Redesigning a nanobody against a DMP19 domain protein

The starting design is a 123-residue nanobody that sits against the helices of its target, a DNA mimic protein DMP19 C-terminal domain-containing protein from Pseudomonadota. All structures and binding effects here are computed, not measured.

Target sequence: MKGAGWTLDALSDEDQQLVALWRMEADINNGGFMQFQCNWGDPTCQLALRALQAMGAMQTHAILAGMRGLLDRLEDDPAIEELADLYDALSEDEQQALEAFEDAYFERPEDLARLGLLHFGAERL

Starting nanobody: QVQLVESGGGLVQAGGSLRLSCTASGRTSGIDEMAWFRQAPGKERDRVSAIWTVVGATWYHDSVKGRFTISRDNAKNTVYLQMNSLKPEDTAVYYCAARDGLEPGSYGSMDYWGQGTQVTVSS

In silico complex, binder last:
């Protein structure tokens, strides 16, 4: 479900950022960055990047930005409609880079739950 | 702003080697990718190689894999492209480019570009 993040438009920017962070965590933990990107698209990824920066999660921000950067070559490819298509479109170098980025993500350089609470407030999380 | 300056281009015989350099200056702390592109006359600009600075992973276009090596010297804010076994089809203007991960834009966008350095490979 690529690009399905348009339903967020009714939310405040801060609430959009919270939803994007939740989607990021749920999908990367379940099926990696490609699942996150395939399900929600680049607009949700960019919202998550803004949220990570606003929270001060700069190591996680750099990792997510790097994984997003792997897609630079694949922009606007109409043949990519599902997760298997997206992963198979990456070169061997890009797949290895993605693995390195995901390893770095799963080392959990920041406590995102704590940072989210501090920045967005407890009642929102 | 970031400024990128390339150097190291020139004329070389087929089979020879060149090393390109790209030095970044300005607000470089957000740079999370540096890449080399090339453009031959009448052709589109093509991505040649990239380095993702956070994890050190590298990427190479199939046409240069095994012949070109990208590397980075963080102390000098400099990225290199070692080009070995050069062929006439490698003749192009080579551009350094960088992406600022703090200001993400559209896919495929590099935020900063150098002016380019000419590489000419004679047979």
């Amino acid at each position: 479900m690529k690009g399905a993040g348009w339903t967020l438009d009714a939310l405040s920017d801060e609430d959009q950022q919270l939803v994007a962070l939740w989607r990021m965590e749920a999908d990367i933990n379940n099926g990696g960055f490609m699942q996150f990107q395939c399900n929600w698209g680049d607009p949700t990824c960019q919202l998550a990047l803004r949220a990570l920066q606003a929270m001060g999660a700069m190591q996680t921000h750099a990792i997510l930005a790097g994984m997003r950067g792997l897609l630079d070559r694949l922009e606007d490819d109409p043949a990519i409609e599902e997760l298997a298509d997206l992963y198979d479109a990456l070169s061997e170098d890009e797949q290895q880079a993605l693995e390195a980025f995901e390893d770095a993500y799963f080392e959990r350089p920041e406590d995102l739950a704590r940072l989210g609470l501090l920045h967005f407030g407890a009642e929102r999380l | 702003q970031v400024q990128l300056v390339e150097s190291g281009g020139g004329l070389v015989q087929a089979g020879g080697s060149l090393r390109l350099s790209c030095t970044a200056s300005g607000r470089t702390s957000g740079i999370d990718e540096m890449a080399w592109f090339r453009q031959a006359p009448g052709k589109e600009r093509d991505r040649v190689s990239a380095i993702w600075t956070v994890v050190g992973a590298t990427w190479y276009h199939d046409s240069v894999k095994g012949r070109f090596t990208i590397s980075r010297d963080n102390a000098k804010n400099t990225v290199y492209l070692q080009m070995n076994s050069l062929k006439p089809e490698d003749t192009a203007v080579y551009y350094c480019a960088a992406r600022d991960g703090l200001e993400p834009g559209s896919y495929g966008s590099m935020d900063y570009w150098g002016q380019g350095t000419q590489v000419t490979v004679s047979s």

Numbering runs sequentially along each chain and follows no antibody scheme. The nanobody's CDR2 loop covers a hydrophobic patch around target L70, A97 and F101, while its framework residues Y60 and K65 hold target D93. Its CDR3 loop lies across a more polar surface around target R68, D72 and E75. Each new design is made from, and compared with, the best so far, called the incumbent.

1. Binder W52 rests on target L70, A97 and F101, and binder S106 has no steady partner. Binder Y107 hydrogen-bonds to target Q37 and D42 and touches R68, L71 and E75. Does a design with W52F, S106N and Y107S bind less well than the incumbent? Yes, it is predicted to bind less well. It finds no reliable placement, perhaps because shrinking two aromatic side chains removes too much contact surface.

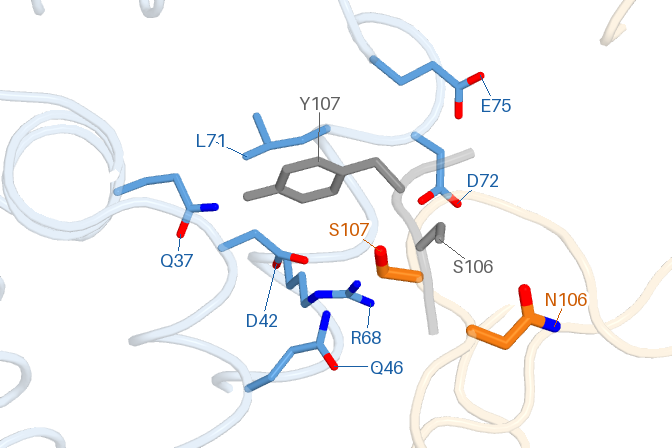
Y107S and S106N overlaid on the earlier pose near target D42, R68 and E75, with old side chains gray, new ones orange and target residues blue. These views use one predicted model apiece and draw its polar contacts as dashes; the discussion ignores those that don't recur across predictions.

2. Binder V54 touches target A62 and F101, binder P104 meets target L49, and binder S109 grazes target E75. Are V54W, P104Q and S109N likely to make the nanobody stickier? No, likely less sticky in the prediction, and the pose is uncertain. Tryptophan may crowd the space valine fills, though any of the three could be responsible.

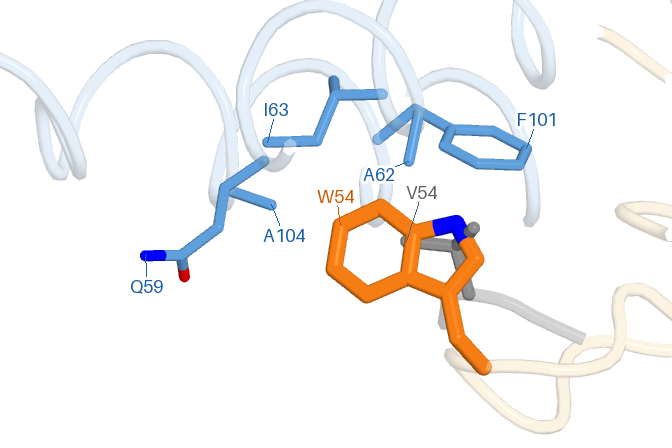
V54W overlaid on the earlier pose near target A62, I63 and F101.

3. P104I alone replaces the CDR3 proline lying against target L49. Can you tell whether it tends to improve or spoil binding? It greatly improves predicted binding, and this design becomes the incumbent. I104 nestles against target Q46 and R68. A branched hydrocarbon may cover the carbon stems of those polar side chains better, and removing proline may also let the loop settle.

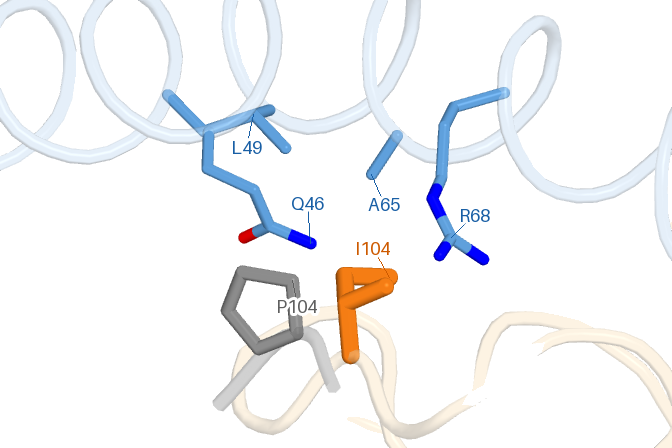
P104I beside target Q46, L49 and R68.

4. I104N puts an amide where isoleucine meets target Q46 and R68. Does this design bind less well than the incumbent? Yes, far less well by computation, with no dependable pose. Since the two side chains are of broadly similar size, the result suggests that this position needs nonpolar surface.

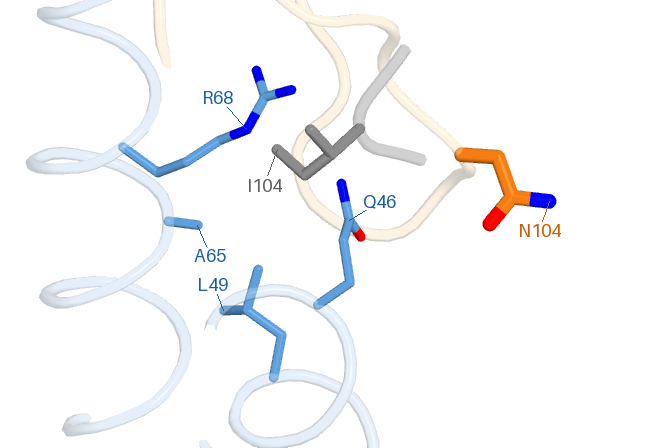
I104N overlaid on the earlier pose near target Q46, L49 and R68.

5. Binder W52 covers target L70, A97 and F101, while binder E103 and M110 make no lasting contact. Are W52Y, E103N and M110Y likely to make the nanobody stickier? Yes, it is predicted to be stickier, and all three carry forward. Y52 covers the same patch, and N103 and Y110 still lack partners. Binder I104 gains contact with target L49 and a backbone hydrogen bond to R68, though binder Y107 leaves target L71. Two like-charge pairings disappear, binder E33 with target D72 and binder R99 with target R68. The benefit may come from this resettling, but no single substitution can claim it.

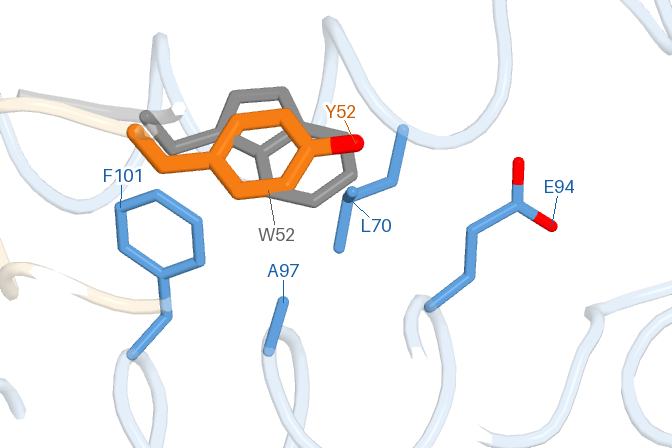
W52Y beside target L70, A97 and F101.

6. Binder R99 now forms a salt bridge with target D72, binder I104 engages target Q46, L49 and R68, and binder Y107 leans on target R68 and D72. Would you say R99D, I104S and Y107D improve or spoil binding? They spoil predicted binding badly, leaving no trustworthy pose. The new carboxylates probably repel target D72, while serine gives up isoleucine's packing.

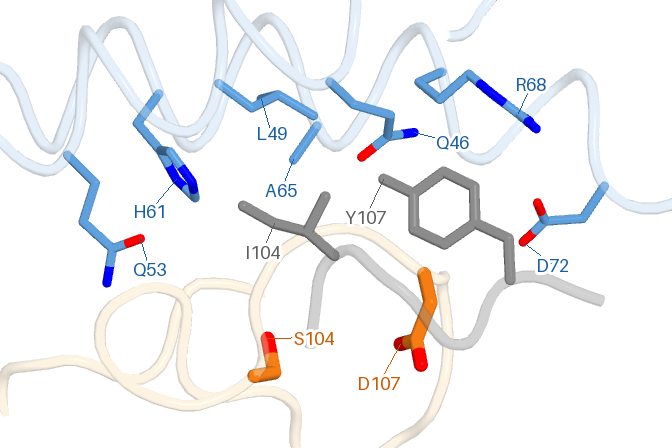
Y107D and I104S near target Q46, L49, R68 and D72.

7. Y52R, R99Q and I104Q alter the ring on the target's hydrophobic patch, the bridge to target D72 and the isoleucine on target Q46 and L49. Does this design bind less well? Yes, modelled binding is far weaker, and no clear pose emerges. Placing a charge on the patch is plausibly costly, as is another polar residue at 104.

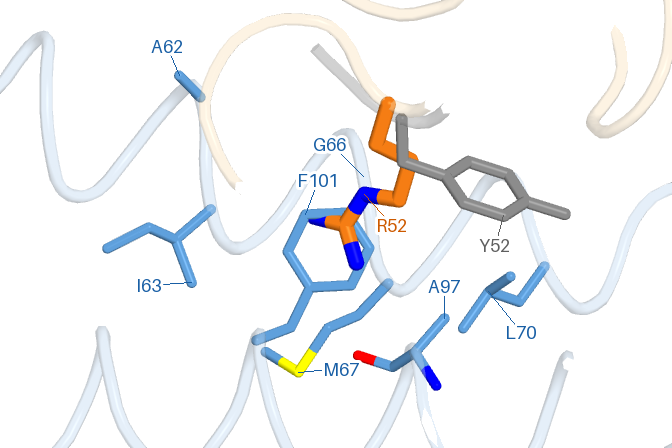
Y52R overlaid on the earlier pose near target L70, A97 and F101.

8. R99Y changes only the arginine paired with target D72. Is it likely to make the nanobody stickier? No, the prediction is less sticky. Y99 lies against target G69, a contact that apparently does not repay the lost salt bridge.

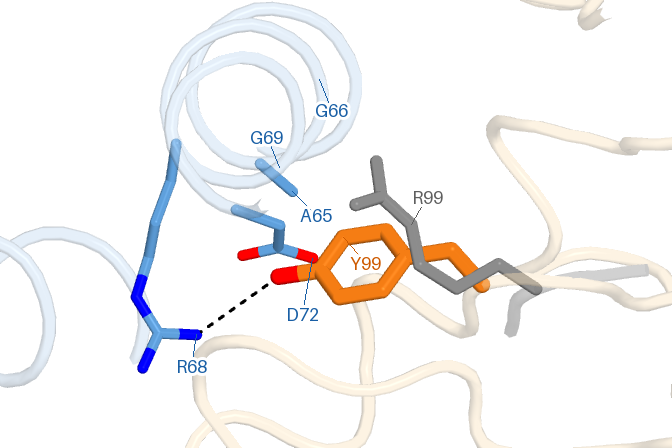
R99Y beside target G69 and D72.

9. Binder D32 brushes target A65 and G66, binder L102 skims target Q53, M58 and H61, and binder Y107 rests on target R68 and D72. Do D32T, L102S and Y107R tend to improve or spoil binding? They seem to do neither in the prediction, so the incumbent stays. T32 and S102 only graze the target, while R107 touches target E75 and forms a salt bridge with D76. Binder I104 gains target A65 but loses L49 and its hydrogen bond to R68, so gains and losses may cancel.

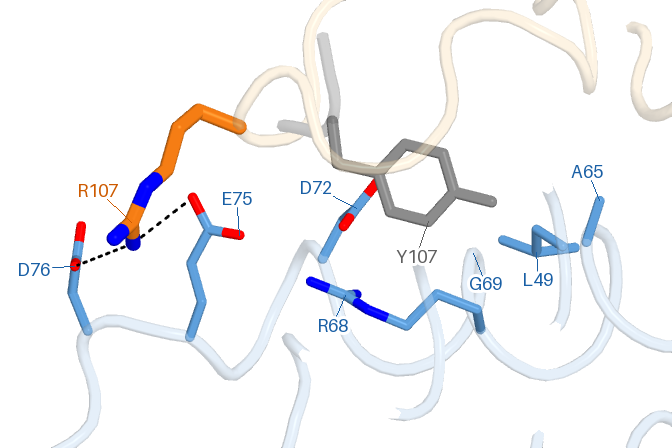
Y107R beside target R68, E75 and D76.

10. In CDR1, D32 lightly touches target A65 and G66, and binder M34 has no steady target contact. Does a design with D32T and M34I bind less well than the incumbent? No, it is predicted to bind better and takes over. T32 stays peripheral and I34 has no partner, but binder V54 adds contact with target I63, and binder R99 now presses against target D72. Removing a negative charge near an acidic target may help, or I34 may support the loops differently.

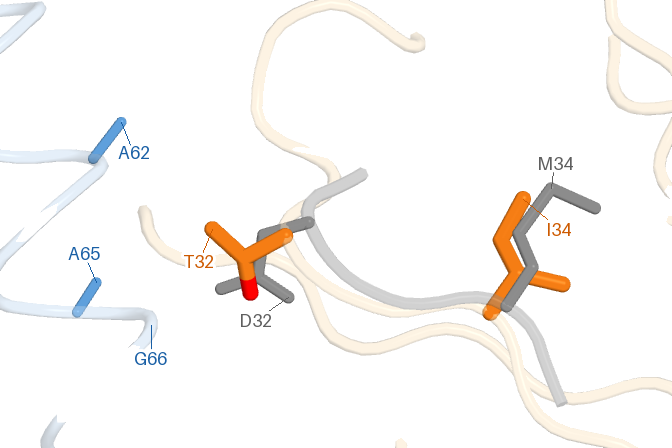
D32T and M34I with target A62, A65 and G66.

11. Binder T32 skims target A62, A65 and G66, binder L102 skims target Q53, M58 and H61, and binder Y52 covers the hydrophobic patch. Are T32M, Y52H and L102K likely to make the nanobody stickier? No, it is computed to be far less sticky, with no settled pose. The smaller, more polar histidine may suit the patch poorly, although its effect is not isolated.

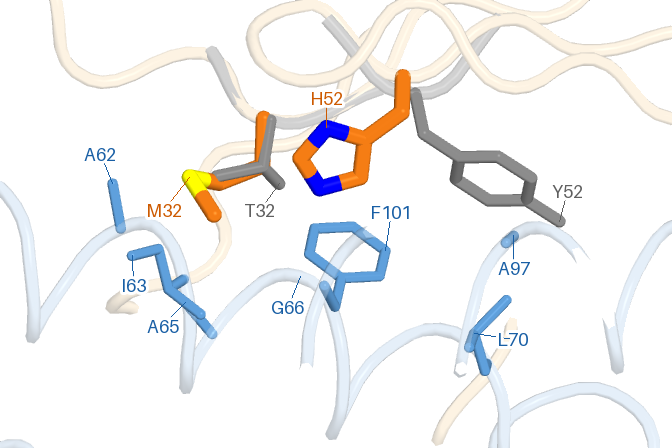
Y52H and T32M overlaid on the earlier pose near target A65, L70 and F101.

12. Binder Y107 lies against target D42, R68 and E75, and the backbone of binder G108 hydrogen-bonds to target D72. Can you tell whether Y107F and G108L improve or spoil binding? They spoil it in the model. F107 touches target D42, Q46, L49 and R68, and L108 reaches target E75, but the backbone bond is gone. Leucine may push the loop out of a shape that glycine allows, and the missing hydroxyl may also matter.

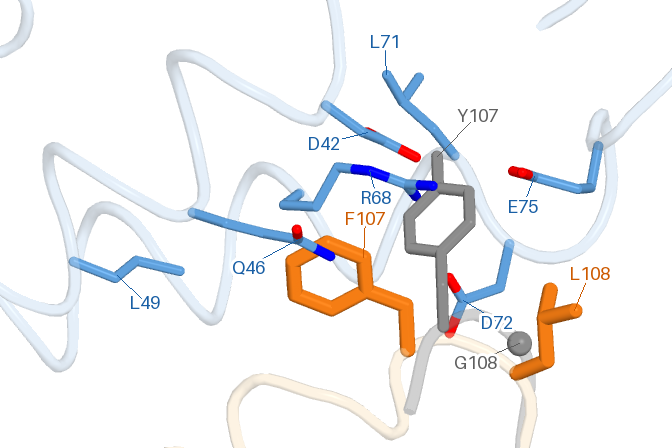
Y107F and G108L beside target D42, R68, D72 and E75.

13. T32Y and L102V change residues lightly touching the target around A65 and M58 respectively, while R99K changes the partner of target D72. Does this design bind less well? Yes, predicted binding falls despite several new contacts. Y32 rests on target A65 and G66, K99 keeps the salt bridge, and the backbones of binder V102 and G101 bond to target Q53 and H61. However, target Q46 and L49 pass from binder I104 to Y107, and binder V54 loses target I63. The displaced packing may be worth more than the additions.

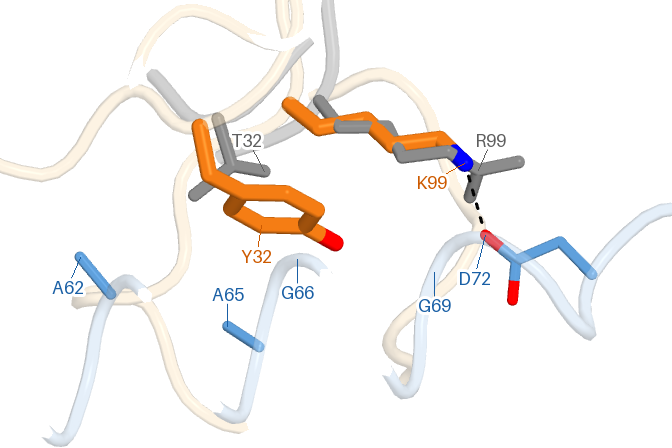
T32Y and R99K beside target A65, G66 and D72.

14. Binder L102 grazes the target near M58, binder Y107 meets target D42, R68 and E75, and binder G108 bonds to target D72. Are L102Q, Y107R and G108N likely to make the nanobody stickier? No, predicted binding is about unchanged, and the incumbent remains. Q102 and N108 settle against target M58 and D72 respectively, and R107 forms salt bridges with target D42 and E75. Its closeness to the positive target R68, along with the lost backbone bond, may offset those gains.

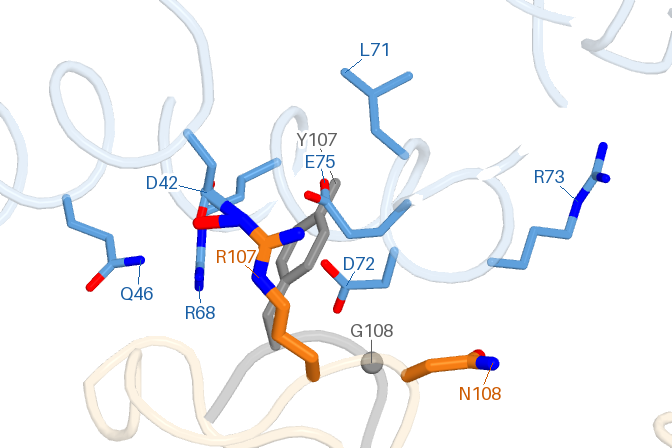
Y107R and G108N beside target D42, R68, D72 and E75.

15. Binder Y52 covers the hydrophobic patch, binder G101 brushes target H61 and A65, and binder Y107 spans target D42, R68 and E75. Would you expect Y52H, G101Q and Y107Q to improve or spoil binding? They spoil computed binding severely, and the placement becomes unreliable. Histidine at 52 is again a suspect, but losing a second tyrosine or a flexible glycine could contribute.

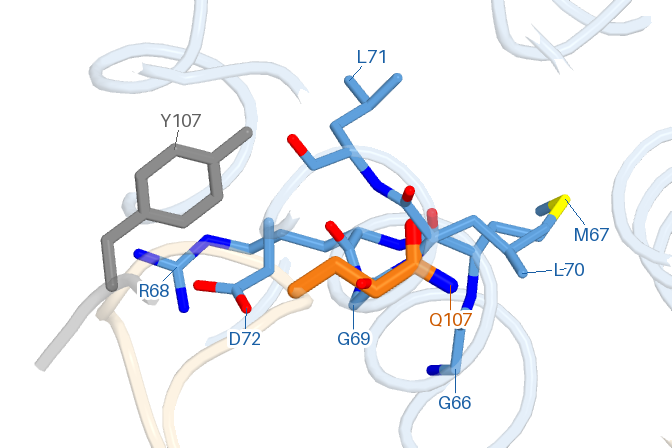
Y107Q overlaid on the earlier pose near target R68, L71 and D72.

16. Binder T32 skims the target near A65, binder R99 pairs with target D72, and binder I104 lies on target Q46, L49 and R50. Does a design with T32D, R99D and I104M bind less well? Yes, far less well in the prediction, with no convincing pose. Methionine is still nonpolar, so repulsion between the added aspartates and the acidic target is a plausible cause, though shape at 104 may count too.

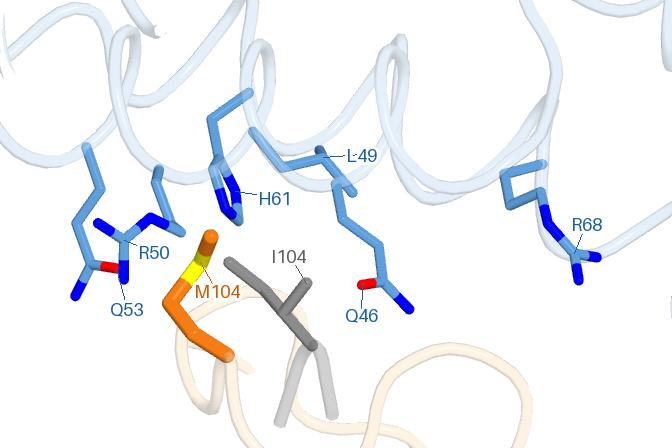
I104M beside target Q46, L49 and R50.

17. Binder A57 touches target A97, binder R99 bridges to target D72, and binder S106 just reaches target R68. Are A57Q, R99L and S106Y likely to make the nanobody stickier? No, modelled binding is about the same, and none is kept. L99 gives up the salt bridge and Y106 finds no steady partner, but Q57 touches both target A97 and A100. New hydrogen bonds from binder W59, G105 and Y107 to target S91, R68 and D42 respectively may compensate.

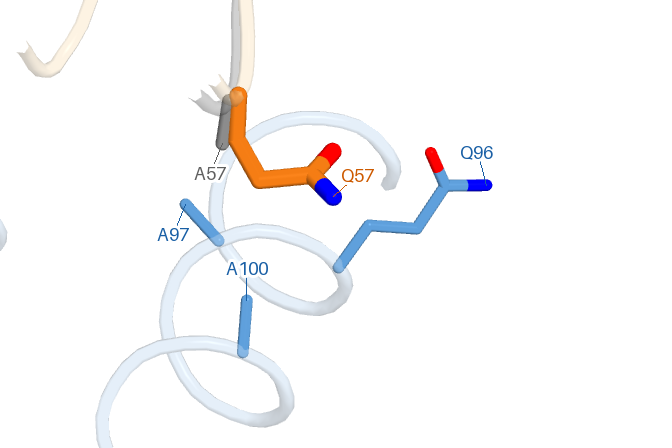
A57Q beside target Q96, A97 and A100.

The best design overall is design 10, which carries D32T, M34I, W52Y, E103N, P104I and M110Y. It is predicted to bind far better than the start, with moderate confidence in its modelled interface.

Final nanobody: QVQLVESGGGLVQAGGSLRLSCTASGRTSGITEIAWFRQAPGKERDRVSAIYTVVGATWYHDSVKGRFTISRDNAKNTVYLQMNSLKPEDTAVYYCAARDGLNIGSYGSYDYWGQGTQVTVSS

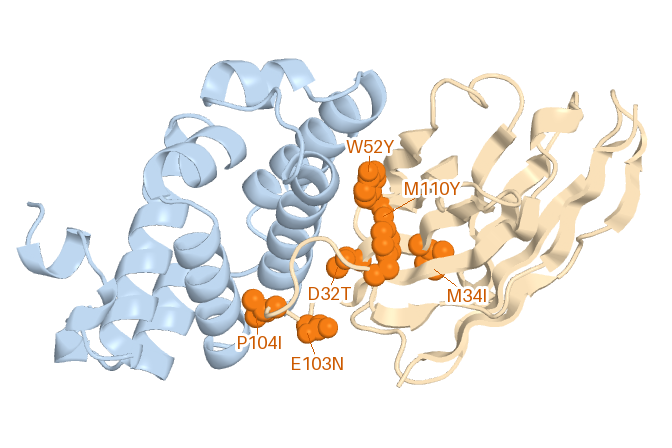
The final complex, with the target pale blue, the binder pale orange and side chains that differ from the start as orange spheres.

For this target, the predictions favor a large aromatic residue, tyrosine or tryptophan, at binder position 52 over target L70, A97 and F101. Binder V54, V55 and A57 extend that nonpolar cover, while W59, Y60 and K65 engage target D93. In CDR3, the clearest preference is for isoleucine at 104, against target Q46, L49 and R50. Arginine at 99 and glycine at 108 suit target D72, although each can be replaced without net loss in some combinations. Position 107 appears to accept tyrosine or arginine, both long enough to reach the target's acidic residues. T32, I34, N103 and Y110 belong to favorable combinations despite little direct contact.

The predictions disfavor a polar residue at 104 and tyrosine at 99. With less certainty, because the substitutions come in groups, they also argue against histidine or arginine at 52, tryptophan at 54, aspartate at 99, serine, aspartate or glutamine at 107, and leucine at 108. They favor preserving the packing at 52 and 104 over collecting extra contacts at the rim.